# Design review: a nanobody against an anticodon-binding domain-containing protein

The target is an anticodon-binding domain-containing protein from Pseudomonadota.

Target sequence: MMLHRAVLGSLERFIGILIEQYAGAFPVWLTPVQAVVVTITEDANGAAQSVVEKLRQQGLRAELDARNETLSYKVREHSLQKIPYVLVVGRKEAADGTVTVRKLGTDAQQTVPVDEFVERLVDEGRLP

Starting nanobody, numbered sequentially rather than by an antibody scheme: QVQLVETGGGLVQAGGSLRLSCAASGNISRFLIVGWYRQAPGKQRELVAAILGSNLLDYADSVQGRFTISRDNAKNAVYLQMNSLTPEDTAVYFCNALSYYGSPYEPDQDYWGQGTQVTVSS

Co-folded model of the target and the binder:
Amino acid sequence: MMLHRAVLGSLERFIGILIEQYAGAFPVWLTPVQAVVVTITEDANGAAQSVVEKLRQQGLRAELDARNETLSYKVREHSLQKIPYVLVVGRKEAADGTVTVRKLGTDAQQTVPVDEFVERLVDEGRLP
Amino acid sequence: QVQLVETGGGLVQAGGSLRLSCAASGNISRFLIVGWYRQAPGKQRELVAAILGSNLLDYADSVQGRFTISRDNAKNAVYLQMNSLTPEDTAVYFCNALSYYGSPYEPDQDYWGQGTQVTVSS
């Protein structure tokens, strides 16, 4: 079936062009993991899991990092893996219903309400 | 290319204080993480303190309450105020900065200084 081979070849070439253009820093809608929620302390584990679940319920690809490592270690590891969003949840964020957002390609961070961020990431994760 | 240069190390008696400075050749407000690590002889390098973004602080348990990290974006510098020093704080202290760019044209993303010796005597 010539059409099936042509479509698969075009996808492989298209993926190759994207890798070259972005050097692995893909737009959110193309990224295998779109956000990682990182905890500062065990007290925040419940809130962080709730954020992950909200994102997943919206069809987004999100993961939790609640390992017993320092905050700096977790954030460094995921940033070097080019995950577009690293979301930090500590005791204050858990109490306030917020996340501190770090976006790939920026040097700024913001603390925002969880539901506000979920809505923004849903919009950004849609196919253009 | 970013270069980090530490100063302020030296010999101090137990109970004393030192202030370490790290001067950066690039704009330090653009780094995701800036901080201090230390390495004692025969031990692995370990986190001392870090600033993540503008206001998230991460301290090792062993220094919590005694050490304070700060940054001065106008001077492009990071500081570590070390109080109530003990001999267990003796180590080479390294400045570290992690850049976080979404561009393939930014190859060096993790920068380390050459270190400054801190020695705390009894």

Every structure and binding outcome described here is computed, not measured.

## Contacts across the three CDR loops

In trial 1, p.Arg30Lys in CDR1 is predicted to be detrimental to binding relative to the starting design. The binder's Arg30 only grazes target Asp107, yet with lysine the nanobody has no reliably modelled pose. The charge is unchanged, and so faint a contact does not explain the loss. Arg30 stays.

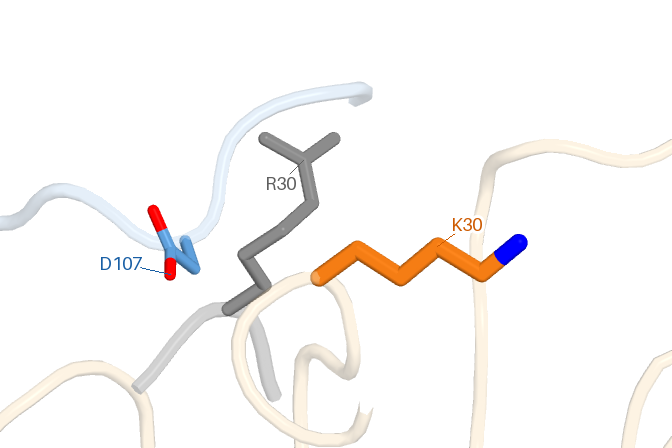
The p.Arg30Lys swap near target Asp107, with the old side chain in gray, the new one in orange and the target residue in blue. The close-ups each come from a single predicted structure, whose polar contacts are dashed; the description keeps to bonds found in a majority of the models.

Trial 2 evaluates p.Asp110Asn in CDR3, and the result is a looser predicted binder than the starting design. The binder's Asp110 forms a salt bridge with target Arg76, whereas the variant cannot be placed with confidence. Asparagine has nearly the same shape but no charge, which suggests that the charge is what counts. The swap is dropped.

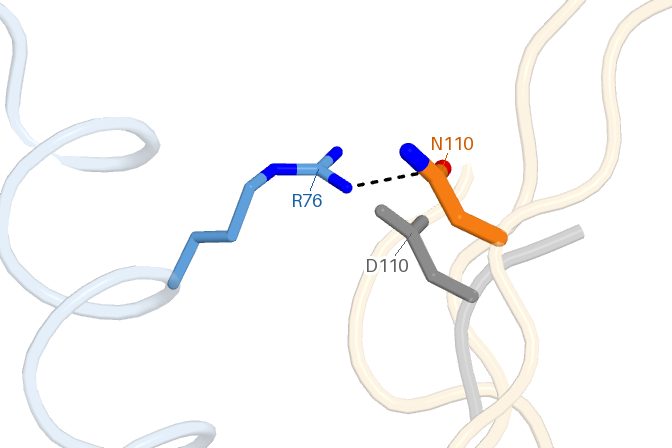
The p.Asp110Asn swap, shown with target Arg76.

For p.Gly53His in CDR2, trial 3, the modelled interface is likely worse than that of the starting design. The binder's Gly53 lightly touches target Arg102 and Gln109, and histidine leaves the pose uncertain. There may be no room for a side chain, or the loop may need glycine's backbone freedom. The starting design remains the current lead.

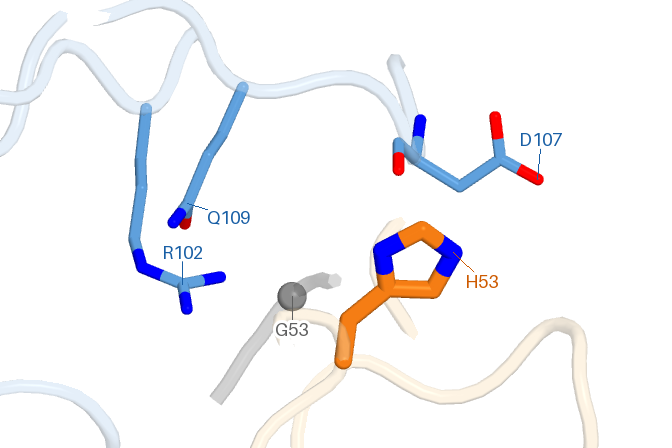
The p.Gly53His swap, shown with target Arg102, Asp107 and Gln109.

## Around the target's Leu71 to Leu80 helix

Benchmarked against the current lead, the CDR1 variant p.Ile33Asp of trial 4 ranks higher for predicted binding. The binder's Ile33 rests against target Val75 and Arg76, while aspartate instead forms a salt bridge with target Arg102. With two target arginines nearby, an acid plausibly suits this spot better than a hydrocarbon.

Other contacts rearrange too. The binder's Leu32 loses its backbone hydrogen bond to target Arg102 and settles against target Asp107. Target Leu80 exchanges the binder's Leu98 for its Tyr100 and Asp108, and Tyr100 leaves target Leu104. Asp33 is carried forward.

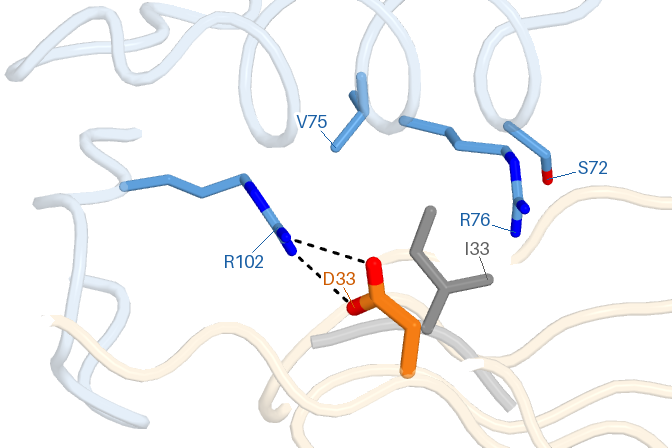
The p.Ile33Asp swap among target Ser72, Val75, Arg76 and Arg102.

In trial 5, p.Asp58Ile in CDR2 is expected to be severely detrimental to binding relative to the current lead. The binder's Asp58 hydrogen-bonds to the backbone of target Leu71 and Ser72, makes a further hydrogen bond to Ser72 and lies against Leu71. An isoleucine side chain cannot make those bonds, which may be why no dependable pose emerges. Asp58 stays.

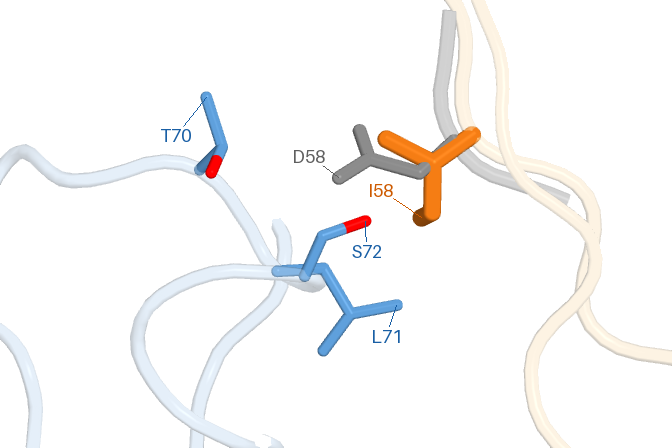
The p.Asp58Ile variant laid onto the earlier design's pose, with target Thr70, Leu71 and Ser72.

Trial 6 evaluates p.Asp110Glu, which gives a tighter predicted binder than the current lead. Both acids form the salt bridge with target Arg76, so the contacts alone do not explain the gain. Glutamate's extra methylene may let the carboxylate meet the arginine with less strain. Glu110 joins Asp33 in the current lead.

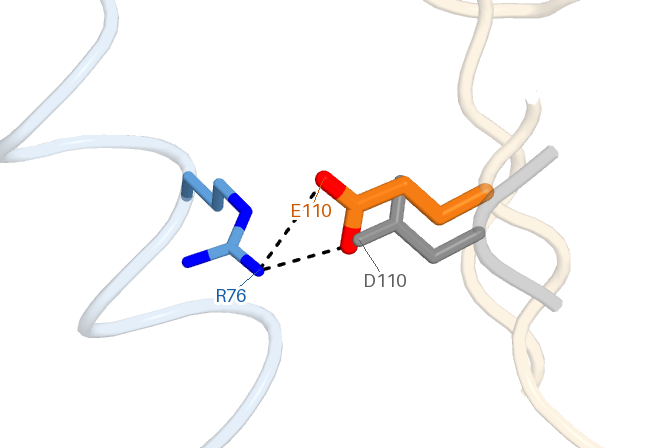
The p.Asp110Glu swap, shown with target Arg76.

## The middle of CDR3

For p.Ser103Val, trial 7, the computed interface is likely far worse than that of the current lead. The binder's Ser103 just brushes target Ala23, and valine finds no lasting partner. Nearby, the binder's Tyr100 loses its packing against target Arg76 and Leu80, and its Tyr101 loses a backbone hydrogen bond to target Lys82. A beta-branched side chain may bend the loop enough to displace these neighbours. Ser103 is retained.

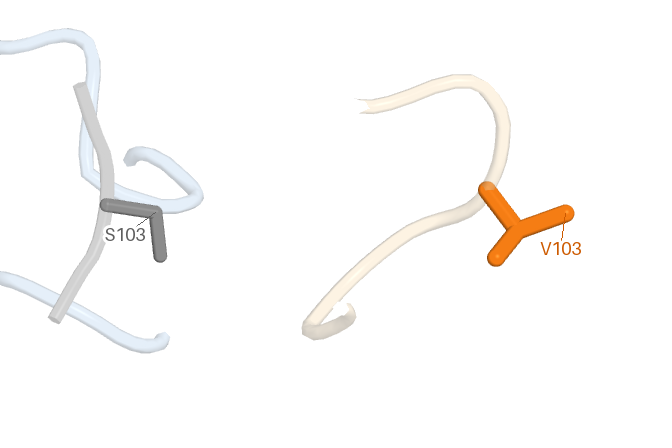
The p.Ser103Val swap, with the old binder laid onto the new pose and no target residue close enough to draw.

Set against the current lead, the p.Tyr101Gly variant of trial 8 ranks higher for predicted binding. The backbone hydrogen bond to target Lys82 survives removal of the ring, and the binder's Pro104 moves its packing from target Ala23 to Lys82. Glycine's flexibility may help the loop settle around that lysine. The current lead now carries Asp33, Gly101 and Glu110.

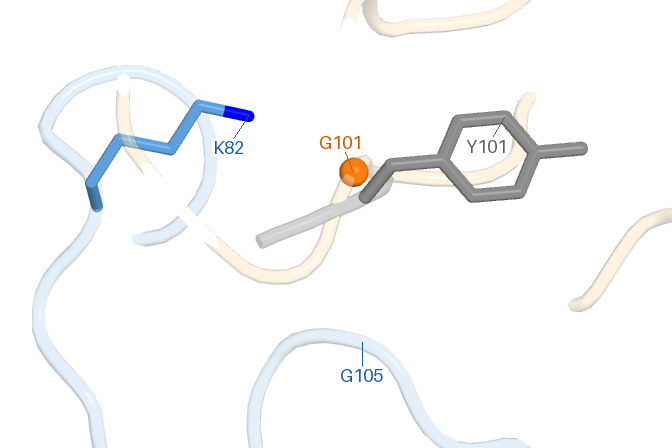
The p.Tyr101Gly swap, shown with target Lys82 and Gly105.

## CDR1 and CDR2 beside target Arg102

In trial 9, p.Gly53Ser is predicted to do severe harm to binding relative to the current lead. Glycine's glancing contacts with target Arg102 and Gln109 give way to a complex with no trustworthy pose. Since small serine and bulky histidine both fare badly, the position seems to need either glycine's backbone geometry or no side chain at all. Gly53 stays.

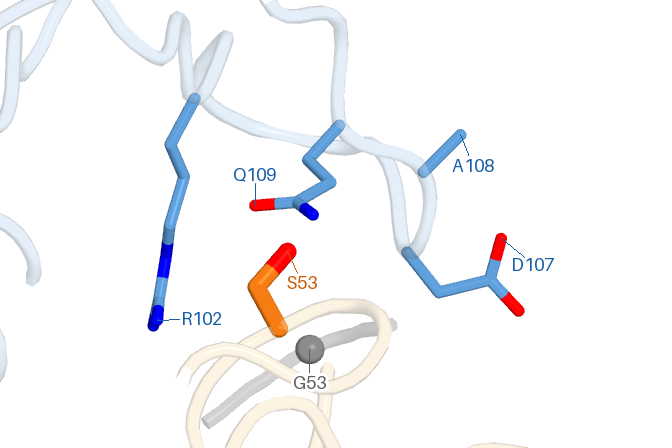
The p.Gly53Ser swap, shown with target Arg102, Asp107, Ala108 and Gln109.

Trial 10 evaluates p.Leu32Val, and the variant is modelled to bind about as tightly as the current lead. The binder's Leu32 sits against target Arg102 and Asp107, while the shorter valine only skims Arg102. That packing therefore appears to contribute little. The current lead keeps leucine.

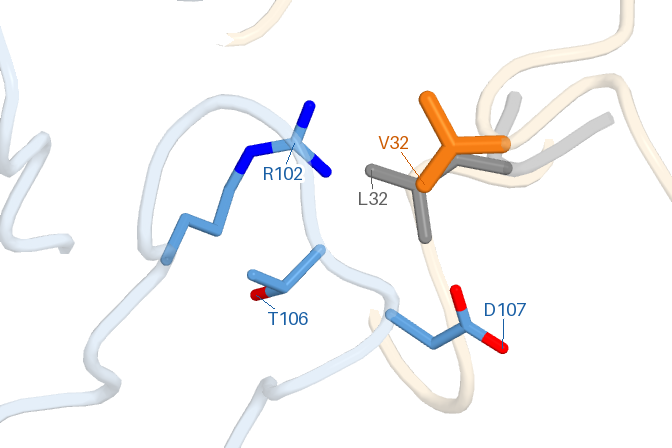
The p.Leu32Val swap, shown with target Arg102, Thr106 and Asp107.

For p.Asp33Lys, trial 11, the predicted interface is likely much worse than that of the current lead. The acid that pairs with target Arg102 is gone, and the nanobody can no longer be placed reliably. Repulsion between the lysine and target Arg102 and Arg76 is a plausible cause. The swap is discarded.

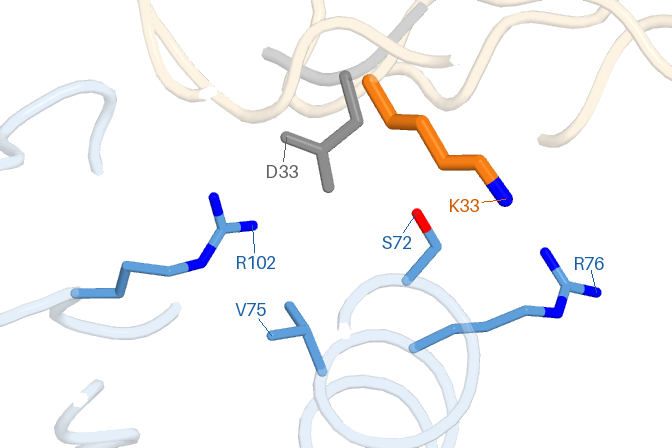
The p.Asp33Lys variant laid onto the earlier design's pose, with target Ser72, Val75, Arg76 and Arg102.

Benchmarked against the current lead, the p.Asp33Phe variant of trial 12 ranks far lower for predicted binding. Phenylalanine leans on target Leu71 instead of pairing with Arg102, and the pose shifts. The binder's Arg30 gains a salt bridge with target Asp107, and its Tyr100 packs against target Gly105 and hydrogen-bonds to that residue's backbone.

In exchange, the binder's Leu52 loses its packing against target Ser72 and its backbone hydrogen bond to target Gln109, and its Asn55 also loses a hydrogen bond to Gln109. The new contacts apparently cannot offset the lost Arg102 salt bridge and the disturbed CDR2. Asp33 stays.

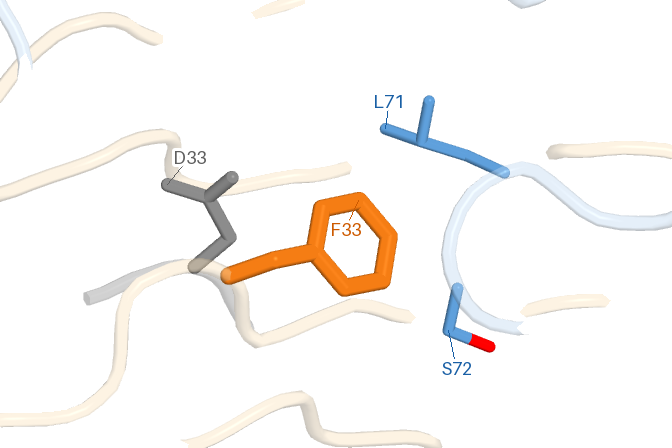
The p.Asp33Phe swap, with the old binder laid onto the new pose beside target Leu71 and Ser72.

## Side chains near target Ser72

In trial 13, p.Asp58Ser is expected to weaken binding greatly relative to the current lead. Where aspartate hydrogen-bonds to target Leu71 and Ser72, serine yields no convincing pose. Polarity alone seems insufficient, perhaps because a short, neutral hydroxyl cannot stand in for two carboxylate oxygens. The swap is dropped.

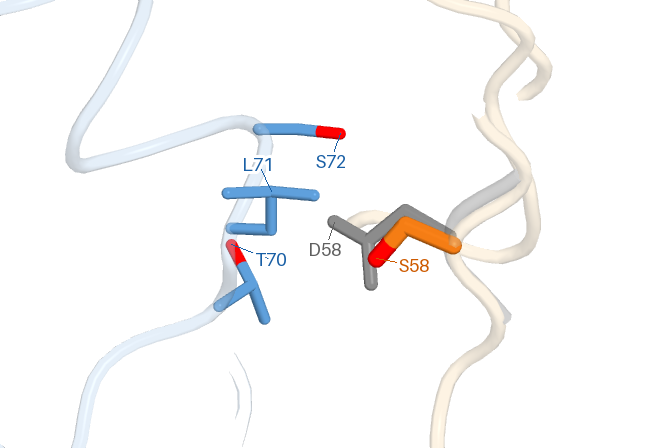
The p.Asp58Ser variant laid onto the earlier design's pose, with target Thr70, Leu71 and Ser72.

Trial 14 evaluates p.Asp58Phe, which gives a far looser predicted binder than the current lead. The ring cannot reproduce aspartate's hydrogen bonds to target Leu71 and Ser72, and the pose is again uncertain. Those residues begin a helix, where exposed backbone amides often attract a carboxylate. Such a capping role would fit the losses with isoleucine, serine and phenylalanine alike. Asp58 is retained.

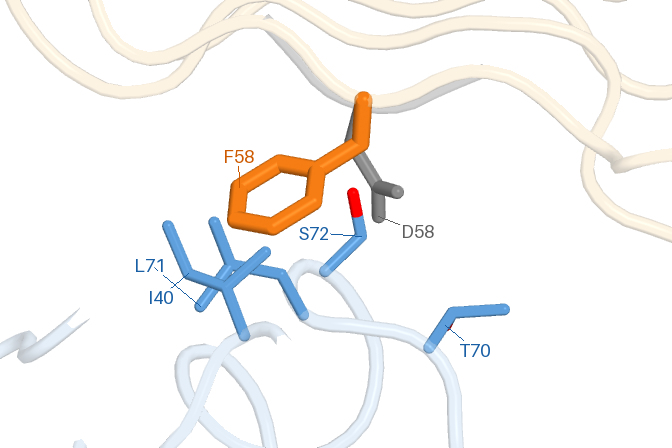
The p.Asp58Phe variant laid onto the earlier design's pose, with target Ile40, Thr70, Leu71 and Ser72.

For p.Asp33Gln, trial 15, the modelled interface is likely far worse than that of the current lead. Glutamine replaces the salt bridge with faint contacts to target Ser72, Val75, Arg76 and Arg102. The binder's Leu52 gains packing against target Arg102, while its Pro104 comes away from target Lys82. Together with isoleucine, lysine and phenylalanine, this points to negative charge as the useful property at position 33. The swap is not kept.

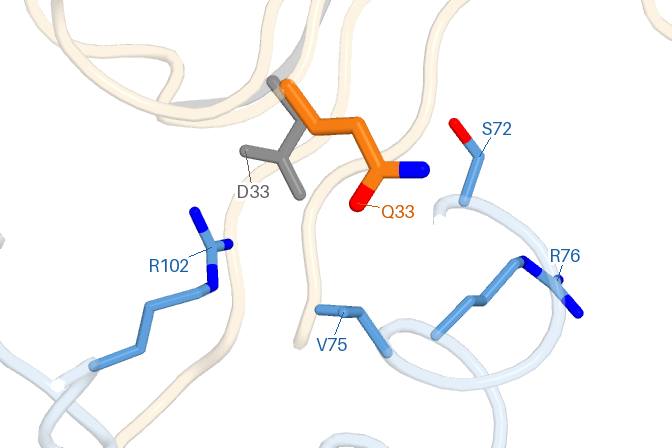
The p.Asp33Gln swap among target Ser72, Val75, Arg76 and Arg102.

## The whole interface

The best design combines p.Ile33Asp, p.Tyr101Gly and p.Asp110Glu. It ranks far above the starting nanobody for predicted binding, and its interface is modelled with confidence.

Final sequence: QVQLVETGGGLVQAGGSLRLSCAASGNISRFLDVGWYRQAPGKQRELVAAILGSNLLDYADSVQGRFTISRDNAKNAVYLQMNSLTPEDTAVYFCNALSYGGSPYEPDQEYWGQGTQVTVSS

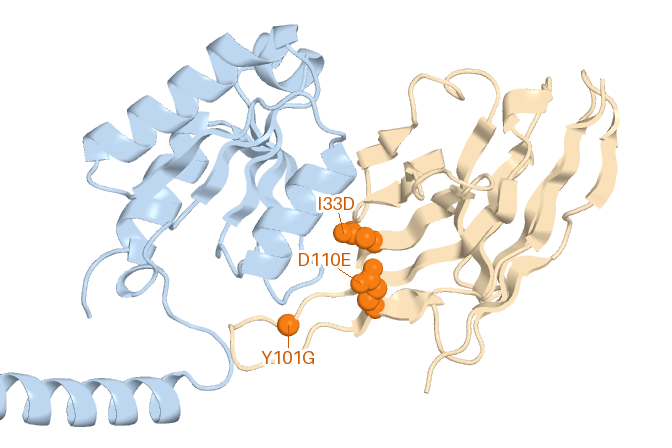
The final complex, with the target in pale blue, the binder in pale orange and the side chains that differ from the start as orange spheres.

The predictions favor three acidic anchors on the binder: Asp33 for target Arg102, Asp58 for target Leu71 and Ser72, and an acid at position 110, preferably glutamate, for target Arg76. They also favor small residues in the loops, namely Gly53, Gly101 and Ser103. Position 32 accepts valine about as well as leucine.

Other modelled contacts surround these anchors, though no swap tests their importance. The binder's Leu47, Leu52 and Leu56 cover the area around target Thr70 to Val75, and its Leu98 and Tyr100 lie along target Arg76 to Leu80. Its Pro104 and Tyr105 meet target Phe26, its Asn55 hydrogen-bonds to target Gln109, and its Asp108 forms a salt bridge with target Lys82.

The predictions disfavor lysine at binder position 30, a side chain at 53 and valine at 103. Above all, they favor keeping the negative charge at 33, 58 and 110, where every neutral or positive alternative tried ranks below the acid.